Engineer: The target is a stress-response A/B barrel domain-containing protein from Gammaproteobacteria: MFKRIVLLKSPDAAAVSTLLQELHAFPGQVPGLVAVEVIADSGERSLGFDQGFILTFTDESVLPGWREHPLHAGFRPRLRALCQMLIFDYPHPAPAHQKEDHYAYV
The starting binder is a nanobody: QVQLVESGGGLVQSGDSLRLSCTASGRTSSIALFGWYRQAPGKRRELVADINSFGFIDYADSVKGRFTISRDNTKDTVYLQMNSLKPEDTAVYYCNALVGDGWTYYWGKGTQVTVSS

Predicted complex (target, then binder):
């Protein structure tokens, strides 16, 4: 699996919330997109990035097709119109970090 | 209902600077996203930079640190300051506006930028 976390900052939280509901229809229409999770911050440490979403793909090779997909092409500009975005991508499960072994002990 | 007119293109040498301008006319009060795309011969049109009505900016990785987008809402104008130009920046540059009412795109006719080595 491959995951994309998108965190959003906007002065118009209601408009962002409405736009994010469209993502629920994307699984099953976008090849290799298996899940969507819409998230909202429940704390006070988000630096104004208080809404977002998580996309789960079958693997990283799906991303070029997602980038060019008509649903993405219609969605991204409206999101950009409303938001500053932080994007964090990772393989799931995450690959092992050899540096963590050095940190644990000698 | 929105017309976009670009200016500032031309022929320059590598390392030179250019400033593009794009002025919107008509029903401009709801331009939600204003920006620049470019298309080189044999390539797809690609985003260069955009700026929304809140001042949030996005740049293509290939232009970060060299190009600066800005917006003057009193003149309905977007600018692209292009510094340290390279031959690979040679393209037709298109102004683009997204109007929030109905999410309609408008495009300018484009302005040619040519960077010789």
């Amino acid at each position: 699996m491959f995951k994309r976390i998108v965190l959003l900052k906007s002065p118009d939280a209601a408009a962002v919330s409405t736009l994010l509901q469209e993502l629920h229809a994307f699984p099953g229409q976008v090849p290799g997109l298996v899940a969507v999770e819409v998230i909202a911050d429940s704390g006070e440490r988000s630096l104004g990035f208080d809404q977002g979403f998580i996309l789960t793909f079958t693997d990283e090779s799906v991303l070029p097709g997602w980038r060019e997909h008509p649903l993405h092409a219609g969605f991204r500009p409206r999101l950009r119109a409303l938001c500053q975005m932080l994007i964090f991508d990772y393989p799931h499960p995450a690959p092992a970090h050899q540096k963590e072994d050095h940190y644990a002990y000698v | 209902q929105v017309q976009l007119v670009e200016s500032g293109g031309g022929l320059v040498q590598s390392g030179d600077s250019l400033r593009l301008s794009c002025t919107a006319s008509g029903r401009t009060s709801s331009i939600a996203l204003f920006g620049w795309y470019r298309q080189a011969p044999g390539k797809r049109r690609e985003l260069v930079a955009d700026i929304n009505s809140f001042g949030f900016i996005d740049y293509a990785d290939s232009v970060k640190g060299r190009f600066t987008i800005s917006r003057d809402n009193t003149k309905d104008t977007v600018y692209l300051q292009m510094n340290s130009l390279k031959p690979e920046d040679t393209a037709v540059y298109y102004c683009n506006a997204l109007v929030g009412d109905g999410w309609t795109y408008y495009w300018g006719k484009g302005t040619q930028v040519t960077v010789s080595s």
Where does it sit?

Analyst: Mainly along a target helix carrying R76, P77, R78, R80, A81 and L82, extending to loop residues P11 and C83 and strand residue Q84. Numbering is sequential along each chain, with no antibody scheme. All structures and outcomes here are computed predictions, untested by experiment.

In the binder's CDR2, D50 forms a salt bridge with target R80, and D58 with R76. N52 and F56 hydrogen-bond to the helix's end, while F54 lies against P11 and L82. L33 in CDR1, and L98, W103 and Y105 in CDR3, cover the helix with nonpolar surface. Each round is compared with the parent, the best design so far.

Engineer: How do the replacements S29P and F54M change affinity for the target?

Analyst: They probably raise it greatly, and this variant becomes the parent. In CDR2, M54 keeps target P11 and trades L82 for C83. Binder W103 picks up L82, and L33 and L98 gain contacts along the helix, though F56 loses C83. Flexible methionine may let the binder settle better than a rigid ring does. Position 29 in CDR1 makes no lasting contact either way, but proline could stiffen that loop, so the credit can't be assigned.

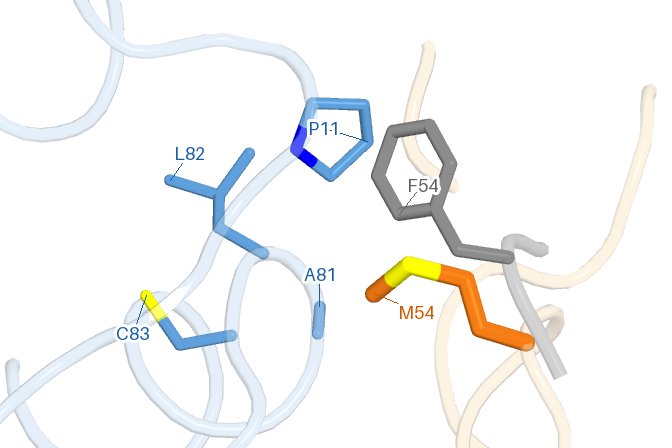
F54M near target P11, A81, L82 and C83, with the old side chain gray, the new one orange and target residues blue. Each close-up shows one of several predicted models, with close polar atoms joined by dashes; the text goes by what most predictions agree on, which may be fewer bonds.

Engineer: In what direction, if any, would A32D and D58L move binding?

Analyst: Sharply downward, by prediction. Binder D58 gives up its salt bridge with target R76, and leucine merely rests against R80. M54 also loses C83. Position 32 in CDR1 only grazes target A81 in either form. The lost charge pair is a plausible cause, though an unpartnered aspartate at the interface edge may cost something too.

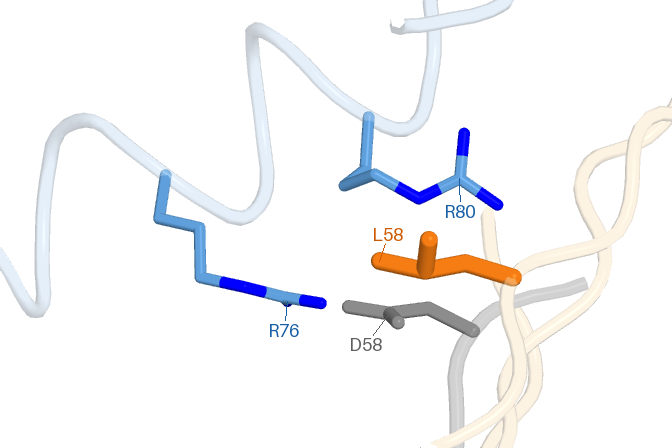
D58L beside target R76 and R80.

Engineer: Do L33V and Y105Q improve binding, or are they a liability?

Analyst: They're predicted to be a serious liability, and the binder can't be placed reliably at all. In the parent, L33 lies against target P77 and R80, and Y105 against P77. Valine is shorter and glutamine is polar, so the pair may thin the nonpolar cover on the helix, but there are no trustworthy new contacts to check.

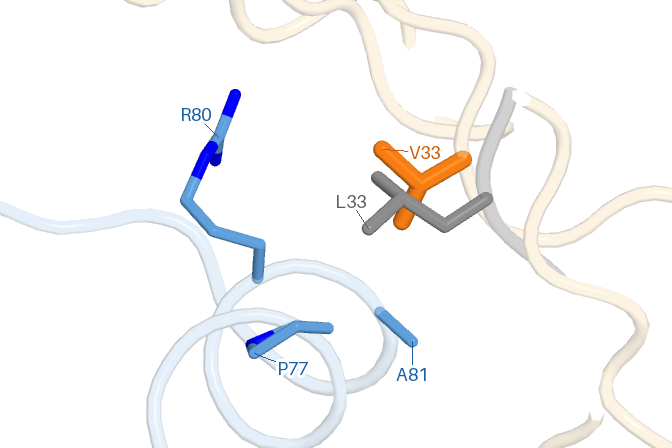
L33V with target P77, R80 and A81.

Engineer: I need a binder at least as good as the parent. Does the F56G, L98F variant clear that bar?

Analyst: No, it's predicted to fall short. G56 keeps the backbone hydrogen bond to target R80, which needs no side chain, but loses the ring's contact with Q84. In CDR3, F98 adds target A81 to leucine's P77 and R78. Binder A32 gains A81 and D50 a backbone hydrogen bond to R80, while N52 loses A81. Those gains apparently don't offset the costs, which may include a floppier CDR2.

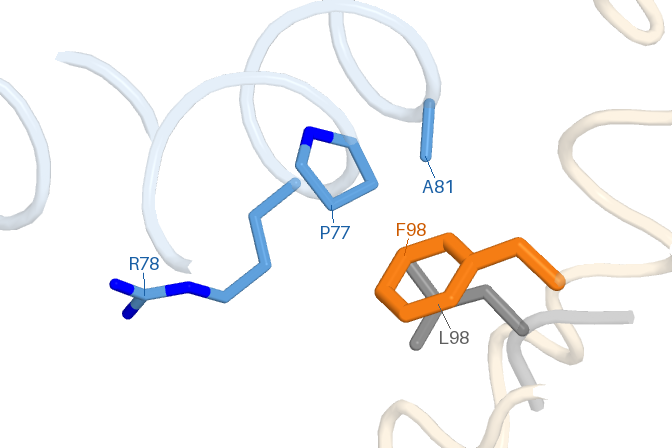
L98F with target P77, R78 and A81.

Engineer: After D50G and I57L, does binding go down?

Analyst: Yes, it's expected to drop steeply. The parent's D50 pairs with both target R76 and R80, whereas glycine only brushes R80. Binder D58 picks up a bridge to R80, but F56 loses its backbone hydrogen bond there. Position 57 goes from marginal contact with R80 to nothing steady. I suspect the missing carboxylate, since neighboring arginines benefit from negative charge between them.

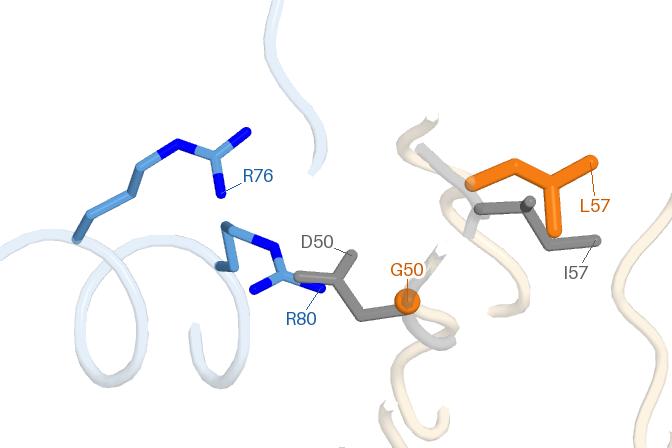
D50G and I57L near target R76 and R80.

Engineer: I'm worried M54F and F56W might wreck binding. Should I be?

Analyst: Binding is predicted to worsen, yes. The larger W56 keeps its hydrogen bond to target R80 and spreads across K9, P11 and C83 as well as Q84. But F54 retains only P11, and binder N52 loses the hydrogen bond it makes to the C83 backbone in the parent. Two bulky rings may crowd this turn, so touching more of the target needn't mean fitting better.

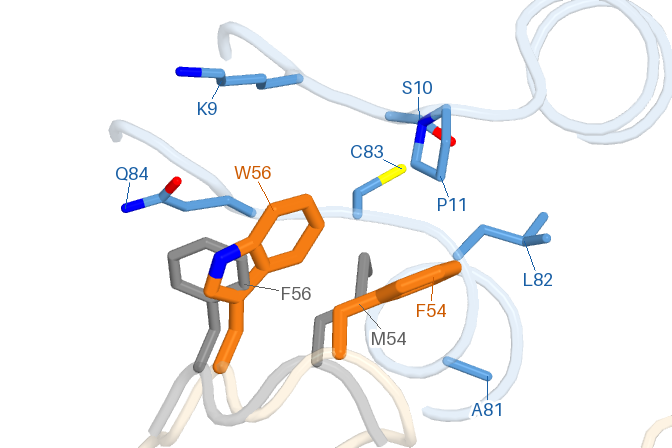
F56W and M54F among target K9, S10, P11, A81, L82, C83 and Q84.

Engineer: How do A32S and L98F change affinity?

Analyst: They probably lower it a great deal. S32, like alanine, hardly reaches target A81. This time F98 touches only P77, losing leucine's R78, and binder N52 again loses A81. That loss accompanies both L98F variants, suggesting the ring disturbs the seating on the helix, though neither tests it alone.

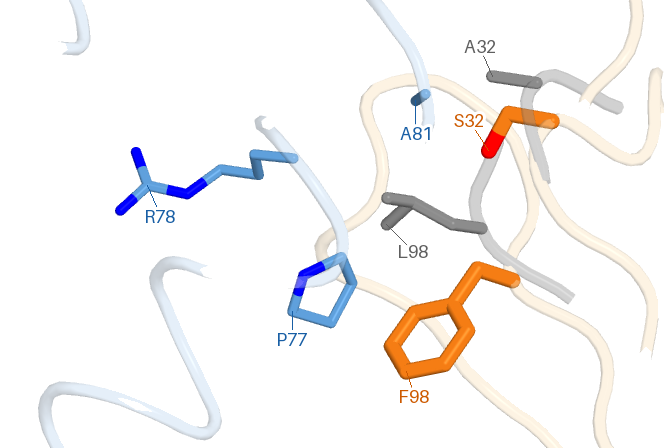
L98F and A32S near target P77, R78 and A81.

Engineer: Which way would L33A and L98R move binding?

Analyst: Far downward in the prediction, with no dependable binding arrangement left. The parent's leucines flank target P77, with L33 also reaching R80 and L98 reaching R78. Alanine removes most of one side chain, and arginine brings positive charge toward an arginine-rich helix. Either could be responsible.

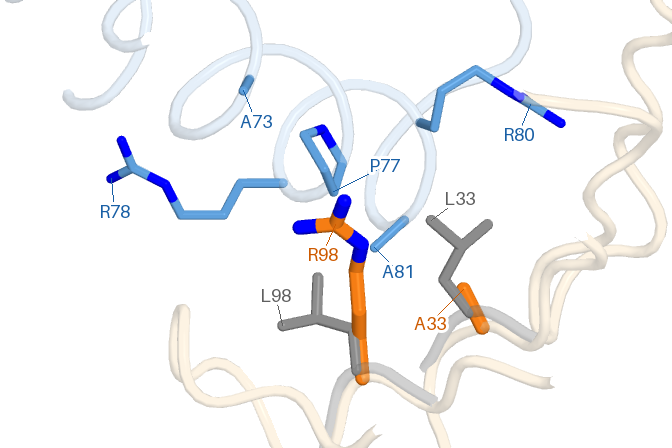
L98R and L33A, laid onto the parent's pose, with target A73, P77, R78, R80 and A81.

Engineer: Are N52Y and W103F an improvement or a liability?

Analyst: A major predicted liability, and again the binder's position is unresolved. In the parent, N52 hydrogen-bonds to the target backbone at R80 and C83, and W103 covers R78, A81 and L82. Tyrosine is probably too long to reproduce the small amide's bonds, while phenylalanine offers less surface than tryptophan.

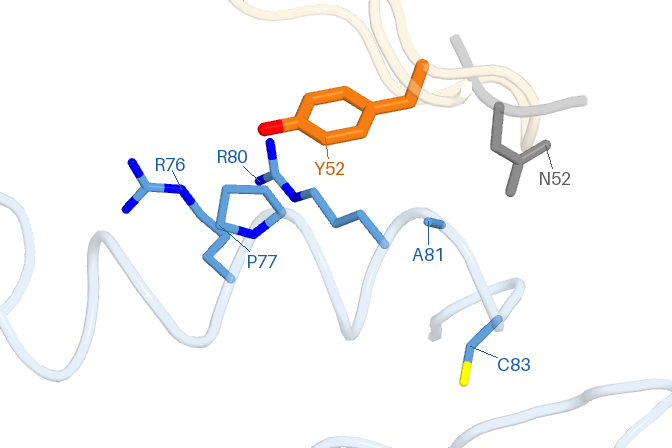
N52Y with target R76, P77, R80, A81 and C83.

Engineer: Does the D50E, F56I variant at least match the parent?

Analyst: No, it's predicted to fall far short. E50 still bridges target R76 and R80, and I56 still touches Q84, but position 56 loses its backbone hydrogen bond to R80. The longer acid might shift R80, or branched isoleucine might strain the binder's backbone. Preserving charge and hydrophobicity appears not to be enough.

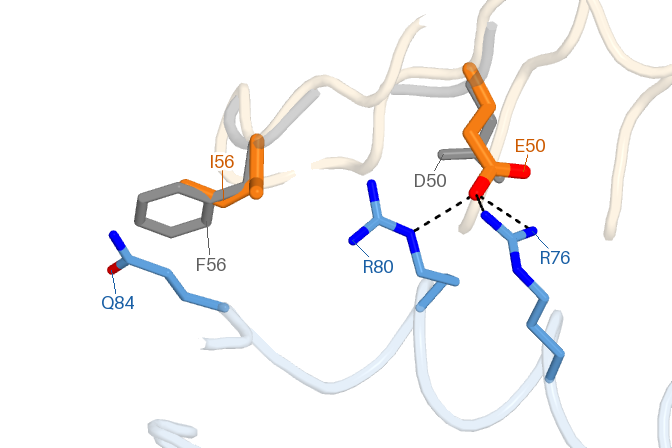
D50E and F56I with target R76, R80 and Q84.

Engineer: With F56L and Y105W, is binding going down?

Analyst: Yes, a long way down in the prediction. L56 keeps the hydrogen bond, but its side chain leaves target Q84 for R80 and M85. Binder M54 slides from P11 toward Q84, N52 loses A81 and L98 loses R78, although A32 and D50 gain contacts. W105 touches P77 just as tyrosine does. The pattern suggests that CDR2 shifts without the ring at 56.

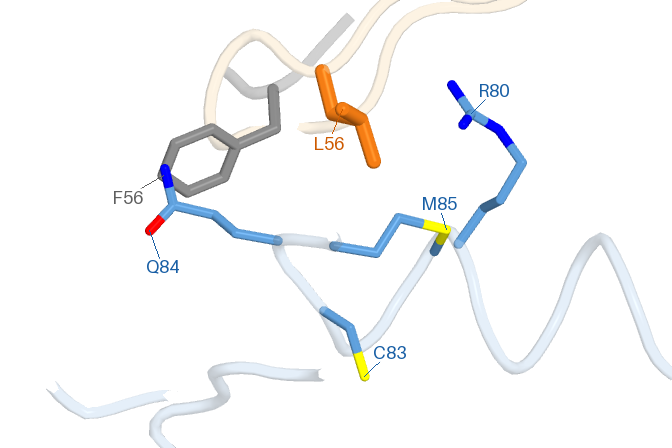
F56L with target R80, C83, Q84 and M85.

Engineer: Should I worry that F34Y and G100R will wreck binding?

Analyst: No, they're predicted to enhance it, and both go into the new parent. G100 in CDR3 has no stable contact, whereas arginine reaches a salt bridge with target D12, on the loop beside P11, and lies against L82. That suits a side chain with a nonpolar stem and a charged tip. Binder position 34 stays clear of the target either way, so R100 is the likelier contributor, though it isn't isolated.

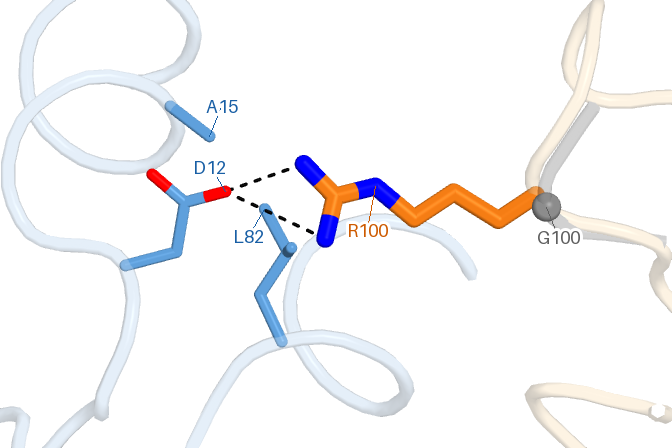
G100R with target D12, A15 and L82.

Engineer: What do D50E and Y105R do to affinity?

Analyst: They probably lower it. E50 keeps its salt bridges and presses against target R80, but binder F56 loses its backbone hydrogen bond to R80. That bond disappears in both D50E variants, here with phenylalanine retained, which points toward glutamate's extra length. R105 still touches target P77, though its charge may be unwelcome near this helix.

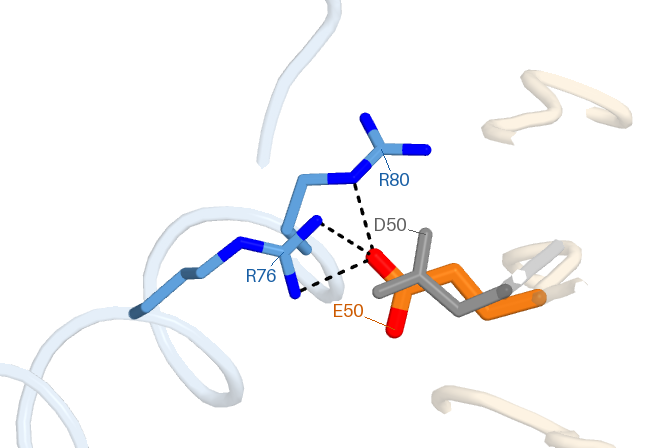
D50E beside target R76 and R80.

Engineer: In what direction would L33P and F56L move binding?

Analyst: Strongly downward, as modelled. In this parent, L33 touches target P77, R80 and A81, and proline keeps only A81. L56 again trades Q84 for R80 and M85, M54 again leaves P11 for Q84, and A32 gains A81. The repeated shift implicates F56L, while reduced cover on the helix may add to the cost.

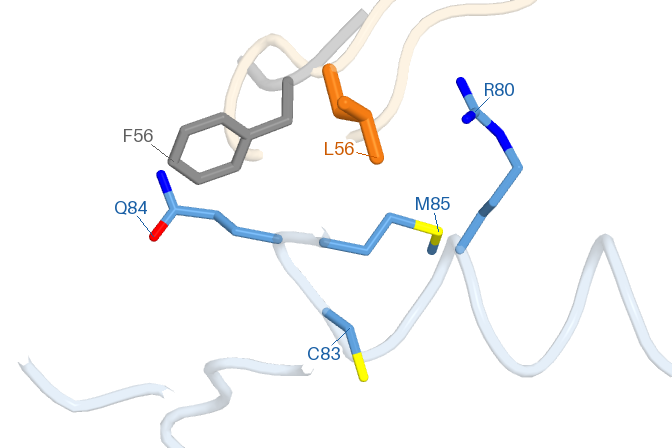
F56L near target R80, C83, Q84 and M85.

Engineer: Do I57T and Y105E improve binding, or are they a liability?

Analyst: They're predicted to improve it, and this variant becomes the parent. T57 just skims target R80, as isoleucine does, and E105 gives up tyrosine's contact with P77 without making a steady new one. The contacts don't explain the gain. Negative charge near a positive helix, or less exposed hydrophobic surface, might help. The ring at 105 does appear dispensable.

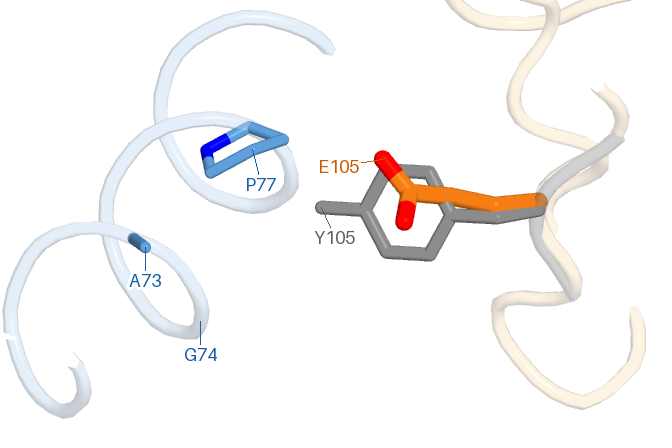
Y105E near target A73, G74 and P77.

Engineer: Is the T57S, D58N variant at least as good as the parent?

Analyst: No, it's predicted to be weaker. S57 remains marginal to target R80. N58 resembles aspartate in shape but is neutral, and the salt bridge with R76 gives way to glancing contact with R76 and R80. Together with D58L, this suggests the charge itself matters.

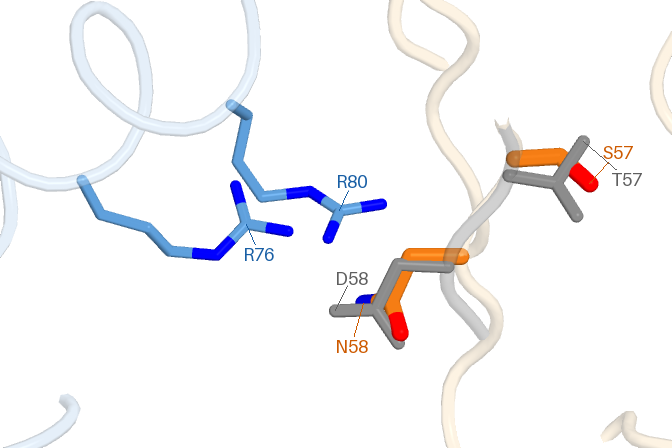
D58N and T57S near target R76 and R80.

Engineer: Which design is best overall?

Analyst: The one carrying S29P, F34Y, F54M, I57T, G100R and Y105E: QVQLVESGGGLVQSGDSLRLSCTASGRTPSIALYGWYRQAPGKRRELVADINSMGFTDYADSVKGRFTISRDNTKDTVYLQMNSLKPEDTAVYYCNALVRDGWTEYWGKGTQVTVSS
It's predicted to bind far better than the start, with a confidently modelled interface that also includes a salt bridge from framework R44 to target E68.

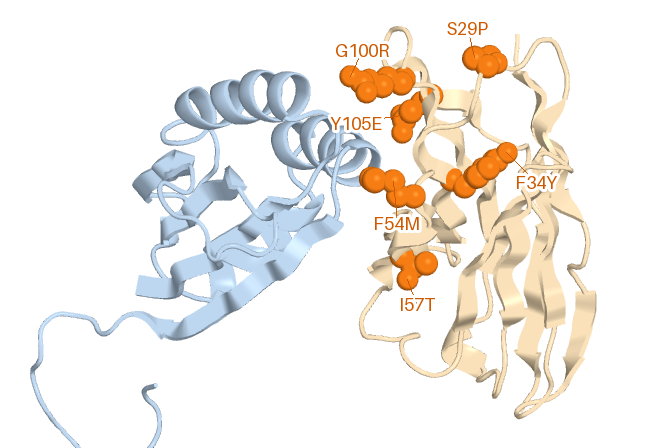
The whole final complex, with the target pale blue, the binder pale orange and side chains that differ from the start as orange spheres.

Engineer: So what does this target want from a binder?

Analyst: The predictions favor aspartates at binder 50 and 58, facing target R76 and R80, and a small amide at 52 for the backbone at R80 and C83. They favor leucines at 33 and 98 and tryptophan at 103 over the helix from P77 to L82. Beyond it, flexible methionine at 54 suits P11 and C83, phenylalanine at 56 suits Q84, and arginine at 100 reaches D12. Position 105 can be acidic.

They disfavor removing either aspartate's charge, lengthening D50, shrinking L33 or W103, enlarging N52, putting a ring or positive charge at 98, and replacing F56. Every replacement comes paired with another, so each preference is an inference, firmest where the same contact change recurs.